The target was a YtkA-like domain-containing protein from Alphaproteobacteria, possibly a single domain of a longer chain.

Target sequence: MELDLSTTRPSSFKKFIVSVNSSLTPIAINKIHSWEIRVKTPDGRPVNDATITIIGGMPMHQHGMPTAPRVTKNLGQGRYLLEGMKFSMTGWWELIVQIDAGSFQDNVTFNLMLR

The binder was a nanobody of 117 residues, with starting sequence: QVQLVESGGGLVQAGGSLRLSCAASGIIVKLNDMAWYRQDPGKQRALVARINSDGRANYDDSVKGRFTISRDNAKNTVHLQMNSLKPEDTAVYYCNATIKRGAGLYWGQGTQVTVSS

Predicted structure:
Amino acid sequence: MELDLSTTRPSSFKKFIVSVNSSLTPIAINKIHSWEIRVKTPDGRPVNDATITIIGGMPMHQHGMPTAPRVTKNLGQGRYLLEGMKFSMTGWWELIVQIDAGSFQDNVTFNLMLR
Amino acid sequence: QVQLVESGGGLVQAGGSLRLSCAASGIIVKLNDMAWYRQDPGKQRALVARINSDGRANYDDSVKGRFTISRDNAKNTVHLQMNSLKPEDTAVYYCNATIKRGAGLYWGQGTQVTVSS
Repeated sequence: MELDLSTTRPSSFKKFIVSVNSSLTPIAINKIHSWEIRVKTPDGRPVNDATITIIGGMPMHQHGMPTAPRVTKNLGQGRYLLEGMKFSMTGWWELIVQIDAGSFQDNVTFNLMLR
Repeated sequence: QVQLVESGGGLVQAGGSLRLSCAASGIIVKLNDMAWYRQDPGKQRALVARINSDGRANYDDSVKGRFTISRDNAKNTVHLQMNSLKPEDTAVYYCNATIKRGAGLYWGQGTQVTVSS
């Protein structure tokens, strides 16, 4: 299976362009850290009124992340601080980001391959 | 414990219709975001349709006007009505539930849809 490991992707219904960035590079197993999520419209305008949920899991398992990360700060310019990220195993993780902003609702999936 | 069981898949001629069902237990369909994903051979699962707890539905452009996601709150079931089926709709279809509090993500085992030309 060929995985798209891009950290900037259009959302599934094309309502948003979403970028993710980990504060921990490389990501170490069992280390709590933060991510920054950036949300723009397709034409590049920042989305400042988003409610963002991230849910992670390994597709070959019925288990999610060991933590429940959440947005703790709206940083402006379409940027959001997501705290409480932690990965318990090496391998393939799917990260589903749900975005509700105004009248638009969309999802985007990011792939992470942890070694 | 949350369980999602899909049914209604099968073989159908192009132009035909199928209705997929997802029976949920351990989760209340009305209170959570529910979705259908599909997995084409050799690809990652892709979002097809989503219905939020407030009842608003969203669709991938490739299925708009042909597919309808709905829920039956009394039976705790989510449906995908698939009309005007095309060979490119051939995939394994998965029911998905997302519990935002507690970061819960749940998948069914999938149901095969095969659309012959």

The site was a face of strands bordered by loops. It offered the target's hydrophobic Ile55 and Ile96, polar Gln98, Gln105 and Asn107, acidic Glu94 and Asp100, and an aromatic loop residue, Phe13. The nanobody met it with its framework and its CDR2 and CDR3 loops. Numbering runs sequentially along each chain, not by an antibody scheme.

All structures and binding outcomes here were computed, and none was measured. Each variant was made from the working design, the best so far, and its edits were kept only if it outranked that design.

## Variant 1: position 58

Serine went in place of the binder's Asn58, a CDR2 residue resting against the target's Phe13. The predicted verdict was stabilizing for binding, and this became the working design. Ser58 kept that contact and hydrogen-bonded to the target's Gln105, as did the backbone of the binder's Arg56, though the binder's Gln44 left the target's Trp92. The shorter side chain probably let the loop settle closer.

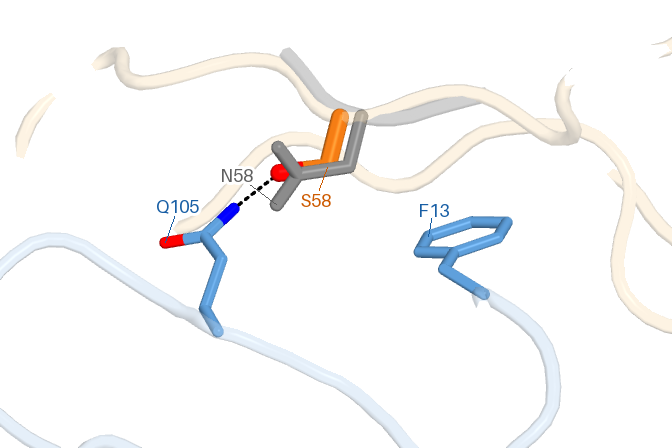
Serine in place of Asn58 near the target's Phe13 and Gln105, with the old side chain gray, the new one orange and target residues blue. Only one of the repeated predictions is pictured each time, with dashes for its possible hydrogen bonds; some don't hold up in repeat predictions, and the text doesn't count them.

## Variant 2: positions 103 and 104

In CDR3, glutamate went in place of Ala103 and threonine in place of Gly104, which had met the target's Ala68 and grazed its Ile55, respectively. The computed call was much worse. No reliable binding arrangement emerged. Either larger side chain might have crowded this close approach.

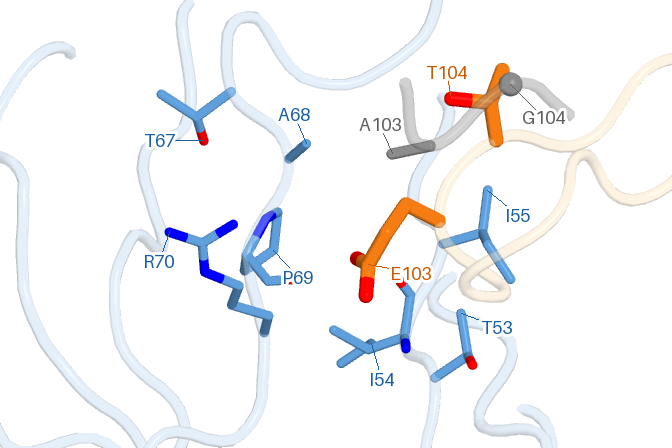
Glutamate in place of Ala103 and threonine in place of Gly104, overlaid on the earlier pose near the target's Ile55 and Ala68.

## Variant 3: position 104

Phenylalanine went in place of the binder's Gly104, beside the target's Ile55. Predicted binding was greatly diminished, and the nanobody could not be placed with confidence. The ring may have lacked room, or the loop may have needed glycine's backbone freedom.

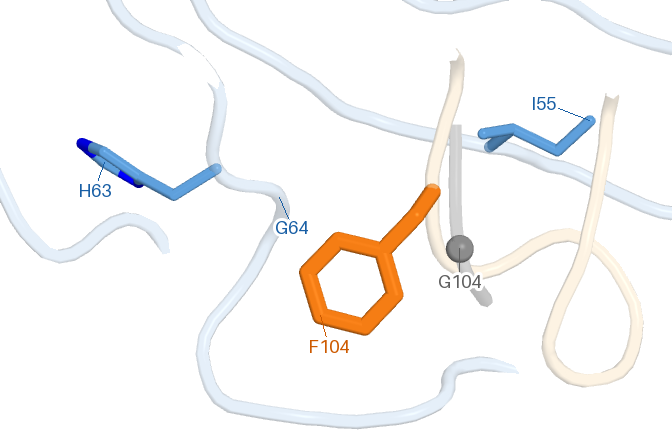
Phenylalanine in place of Gly104, with the target's Ile55, His63 and Gly64.

## Variant 4: position 98

Arginine went in place of CDR3's Thr98, which lay against the target's Ile55 and Gln98. This made predicted binding far weaker, leaving no dependable pose. A long, charged side chain probably fitted poorly where compact threonine had covered a partly hydrophobic surface.

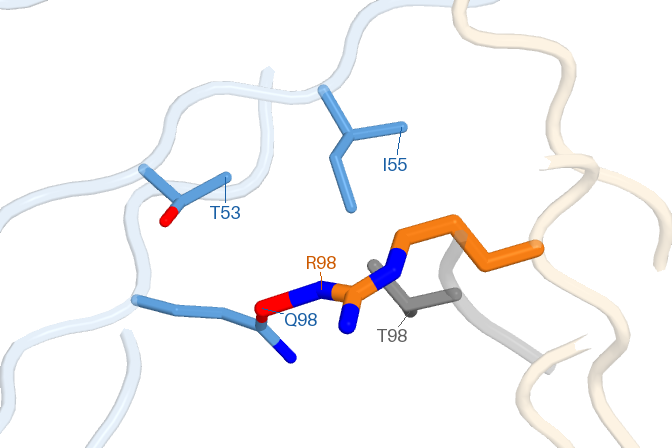
Arginine in place of Thr98, with the target's Thr53, Ile55 and Gln98.

## Variant 5: position 50

Glycine went in place of CDR2's Arg50, which formed a salt bridge with the target's Asp100 and hydrogen bonds to its Asn107 and Asp106 backbone. The modelled hold became much looser, with no trustworthy pose. Arginine can pair with an acid while donating hydrogen bonds to neighbouring groups, so its removal likely cost an anchor.

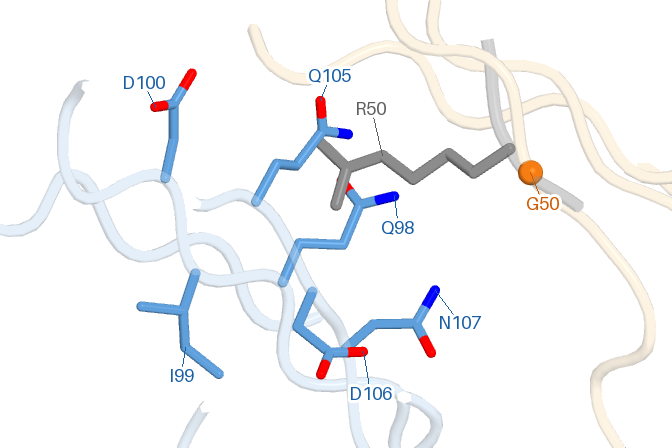
Glycine in place of Arg50, with the target's Asp100, Asp106 and Asn107.

## Variant 6: positions 58 and 103

The binder received alanine in place of Ser58, which touched the target's Phe13 and Gln105, and leucine in place of Ala103, next to the target's Ala68. Its predicted grip was greatly loosened, and its placement became uncertain. The lost hydroxyl, the added bulk or both could have been responsible.

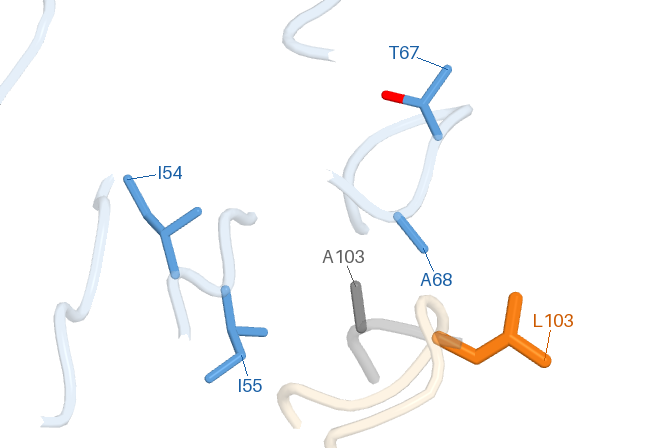
Leucine in place of Ala103, overlaid on the earlier pose near the target's Ile55 and Ala68.

## Variant 7: positions 50 and 102

Serine went in place of the binder's Arg50, partner of the target's Asp100, and tryptophan in place of CDR3's Gly102, which brushed the target's Ala68. The predicted verdict was strongly destabilizing, without a credible pose. Losing arginine could have sufficed, as in variant 5, so tryptophan's own effect remained unknown.

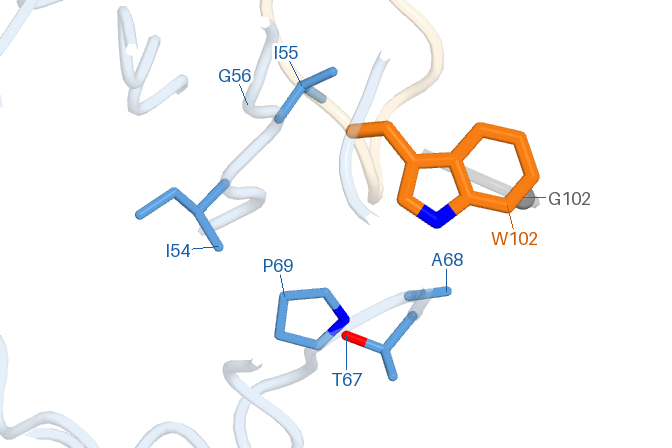
Tryptophan in place of Gly102, overlaid on the earlier pose near the target's Ile55, Ala68 and Pro69.

## Variant 8: position 58

Threonine went in place of the binder's Ser58, which sat by the target's Phe13 and Gln105. The computed call was far worse, and no convincing complex formed. Threonine retains a hydroxyl, so its extra methyl probably crowded the site or turned that hydroxyl away.

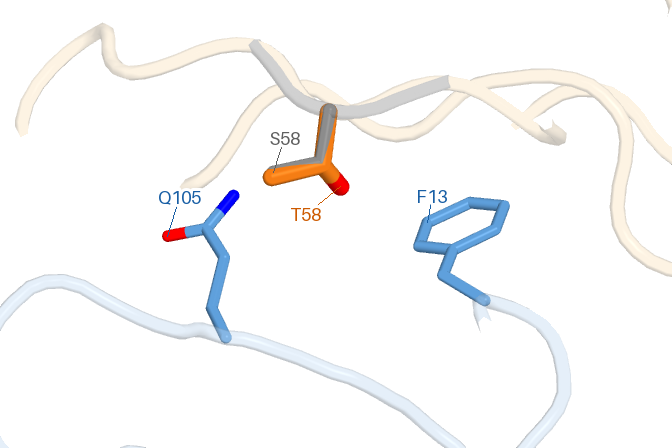
Threonine in place of Ser58, overlaid on the earlier pose near the target's Phe13 and Gln105.

## Variant 9: positions 56 and 58

In CDR2, histidine went in place of Arg56 and leucine in place of Ser58. Both old residues hydrogen-bonded to the target's Gln105, arginine through its backbone. Modelled binding was sharply diminished, with no reliable pose. Leucine, bulky and unable to replace serine's bond, was a plausible cause, but histidine's share could not be separated.

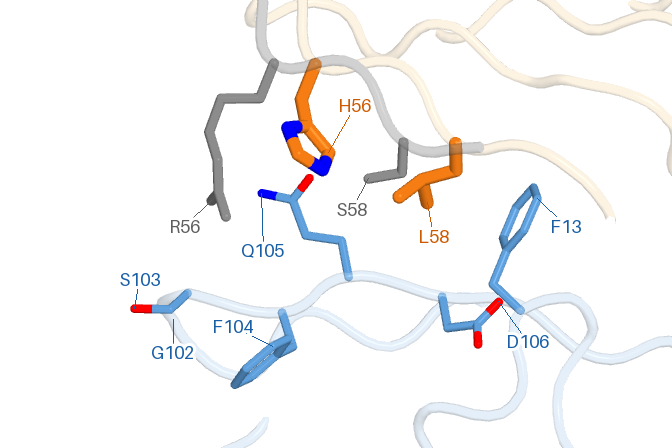
Histidine in place of Arg56 and leucine in place of Ser58, with the target's Phe13, Ser103 and Gln105.

## Variant 10: positions 98 and 105

In CDR3, alanine went in place of Thr98 and phenylalanine in place of Leu105. Both old residues leaned on the target's Ile55, threonine also reaching its Gln98 and leucine its Ile96. The pair made predicted binding much weaker and the pose unreliable. Shrinking one side chain while enlarging the other may have spoiled the fit around Ile55.

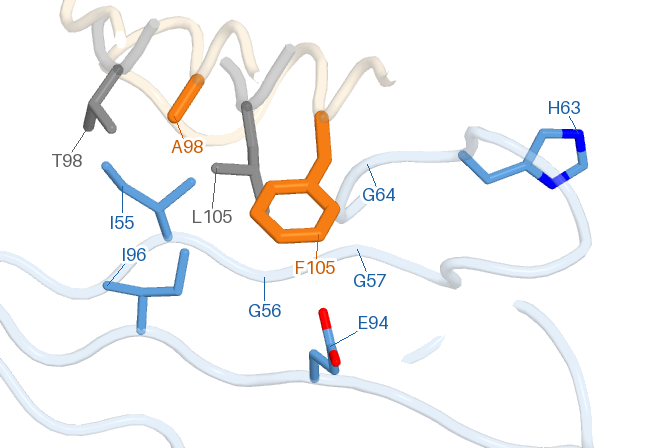
Alanine in place of Thr98 and phenylalanine in place of Leu105, with the target's Ile55 and Ile96.

## Variant 11: positions 33 and 99

Serine went in place of CDR1's Asp33, which skimmed the target's Gln98, and valine in place of CDR3's Ile99, which had no lasting target contact. The predicted hold was tighter, and both edits entered the working design. Neither new residue added a contact. The binder's Gln44 regained the target's Trp92, while its Leu105 left the target's Ile96. These changes did not clearly explain the gain, though removing a negative charge facing an acid-bearing site may have helped.

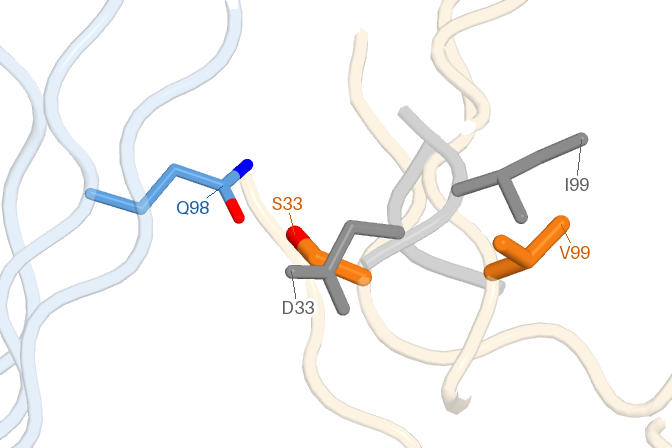
Serine in place of Asp33 and valine in place of Ile99, with the target's Gln98.

## Variant 12: positions 58 and 59

CDR2 received asparagine in place of Ser58 and phenylalanine in place of Tyr59. Serine touched the target's Phe13 and Gln105, while tyrosine only grazed Phe13. The modelled grip was greatly loosened. Asn58 kept Phe13 but lost Gln105, the binder's Arg50 lost its bonds to the target's Asp100 and Asn107, and the binder's Leu47 left Asn107. Undoing the first edit probably contributed, though Phe59, still grazing Phe13, might have too.

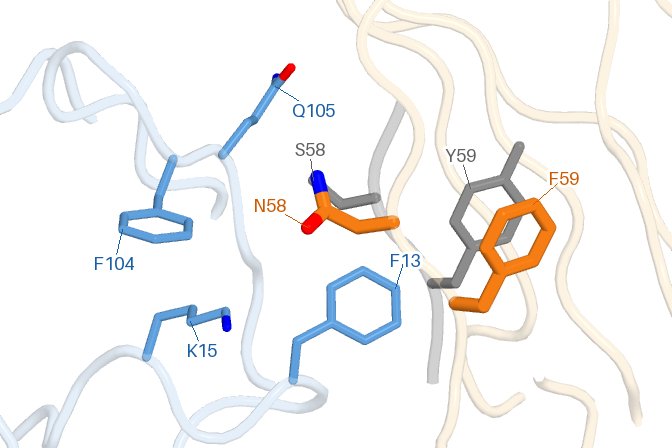
Asparagine in place of Ser58 and phenylalanine in place of Tyr59, with the target's Phe13 and Gln105.

## Variant 13: position 105

Histidine went in place of the binder's Leu105, which rested on the target's Ile55. The predicted verdict was stabilizing, and the edit was carried forward. His105 kept that contact, and the binder's Arg50 gained a hydrogen bond to the target's Ile99 backbone. A flat, more polar ring may have covered Ile55 while letting the nanobody seat differently.

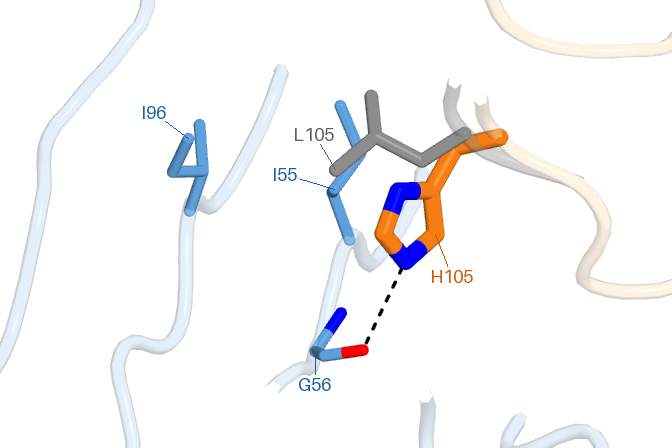
Histidine in place of Leu105, with the target's Ile55, Gly56 and Ile96.

## Variant 14: position 58

Threonine went in place of Ser58 in the updated binder, where serine still touched the target's Phe13 and Gln105. The computed call was far worse. Again no dependable pose appeared, suggesting that the difficulty with the methyl group was local.

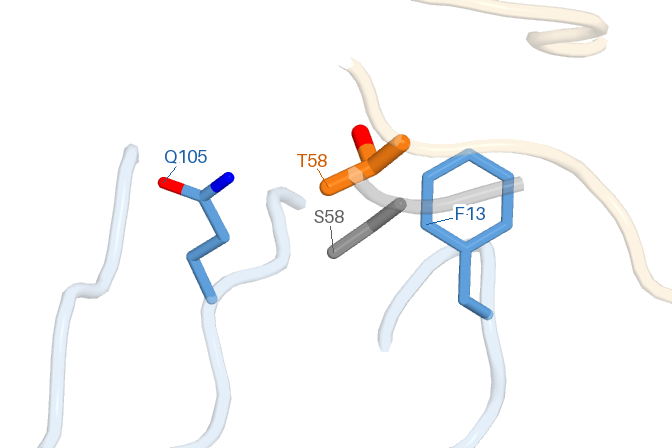
Threonine in place of Ser58, with the target's Phe13 and Gln105.

## Variant 15: position 58

Aspartate went in place of the binder's Ser58, neighbour of the target's Phe13 and hydrogen-bond partner of its Gln105. Predicted binding was greatly diminished. Asp58 kept Phe13 and formed a salt bridge with the target's Lys15, but lost Gln105, and the pose shifted. The binder's Thr98 gained a hydrogen bond to the target's Gln98, while its Tyr37 and Arg50 lost theirs to the target's Asn107 and Ile99 backbone, respectively. The new charge pair apparently could not compensate for the disturbed fit.

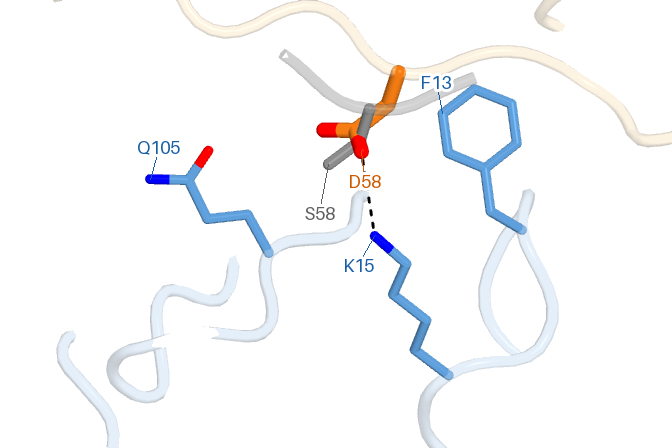
Aspartate in place of Ser58, with the target's Phe13, Lys15 and Gln105.

## Variant 16: positions 56 and 59

Lysine went in place of the binder's Arg56, which lay along the target's Ser103 and Gln105, and phenylalanine in place of its Tyr59, marginally touching the target's Phe13. This made expected binding much weaker. Lys56 kept Gln105 but not Ser103, and the binder's Arg50 lost the target's Ile99 backbone. Either arginine's broad tip or tyrosine's hydroxyl may have been supporting CDR2.

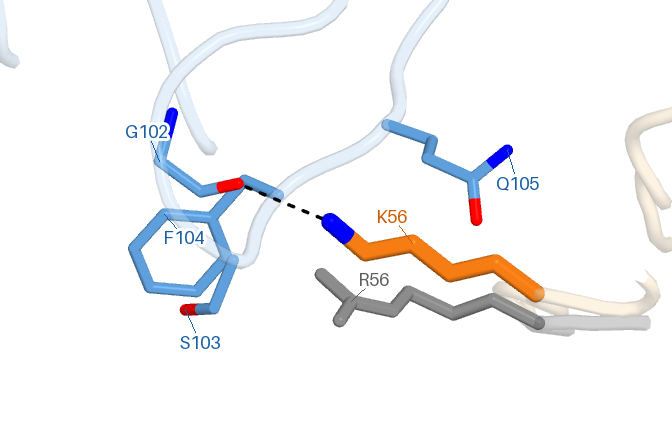
Lysine in place of Arg56, with the target's Ser103 and Gln105.

## Variant 17: positions 50 and 52

Serine went in place of both Arg50 and Asn52 in CDR2. Arginine engaged the target's Gln98, Ile99, Asp100, Asp106 and Asn107, and asparagine hydrogen-bonded to its Gln105. The modelled hold was far looser. Both serines merely brushed the target, probably being too short to rebuild that network.

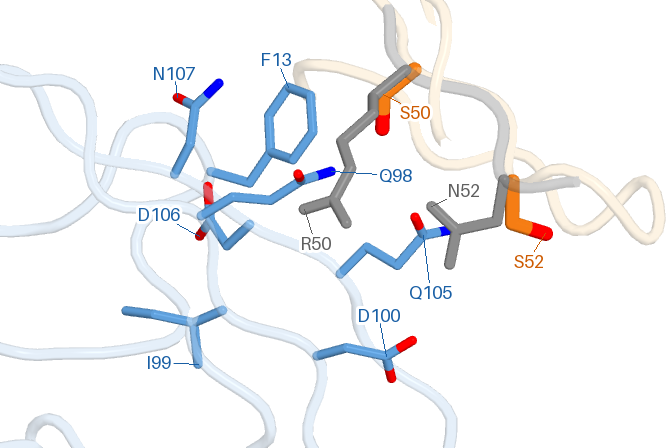
Serine in place of both Arg50 and Asn52, with the target's Asp100, Gln105 and Asn107.

## Variant 18: positions 54 and 103

The binder received glycine in place of Asp54, a CDR2 residue without a persistent target contact, and serine in place of Ala103, which met the target's Ala68. Its predicted grip was tightened, and both edits were kept. The new serine stayed against Ala68 and glycine made no lasting contact. The binder's Gln44 gained packing against the target's Glu94, while its Asn52 lost the hydrogen bond to the target's Gln105. The contacts left the gain unexplained, and neither edit could be credited alone.

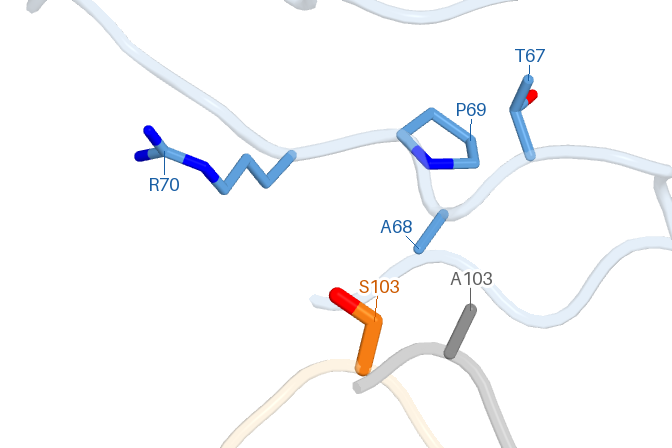
Serine in place of Ala103, with the target's Thr67, Ala68, Pro69 and Arg70.

## What the predictions favored

Variant 18 was the best design overall, with a confidently modelled interface and far better predicted binding than the start. It carried Ser33, Gly54, Ser58, Val99, Ser103 and His105.

Final sequence: QVQLVESGGGLVQAGGSLRLSCAASGIIVKLNSMAWYRQDPGKQRALVARINSGGRASYDDSVKGRFTISRDNAKNTVHLQMNSLKPEDTAVYYCNATVKRGSGHYWGQGTQVTVSS

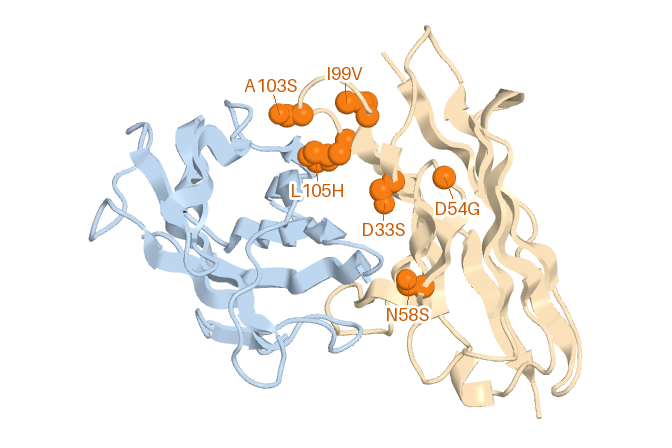
The final complex, with the target pale blue, the binder pale orange and side chains that differ from the start as orange spheres.

The predictions favored a polar core in CDR2: arginine at binder position 50, reaching the target's Asp100, Asn107 and nearby backbone, and serine at 58, small enough to lie against the target's Phe13 while bonding to its Gln105. Keeping the binder's Arg56 and Tyr59 was also favored, though neither was tested alone.

In CDR3, they favored compact threonine at 98 and histidine at 105 over the target's Ile55, glycine at 104, and a small residue at 103 beside the target's Ala68. The unedited framework supplied the rest: Gln44 and Arg45 at the target's Glu94, Leu47 and Asp60 at its Phe13, and Tyr37 and Trp107 over its Ile96.

Both improving double edits removed a binder aspartate, which only hinted at a preference for less negative charge. The clearer things to avoid, by these predictions, were shortening Arg50, putting anything larger than serine at 58 even to gain a salt bridge, and adding bulk at 98 or 104.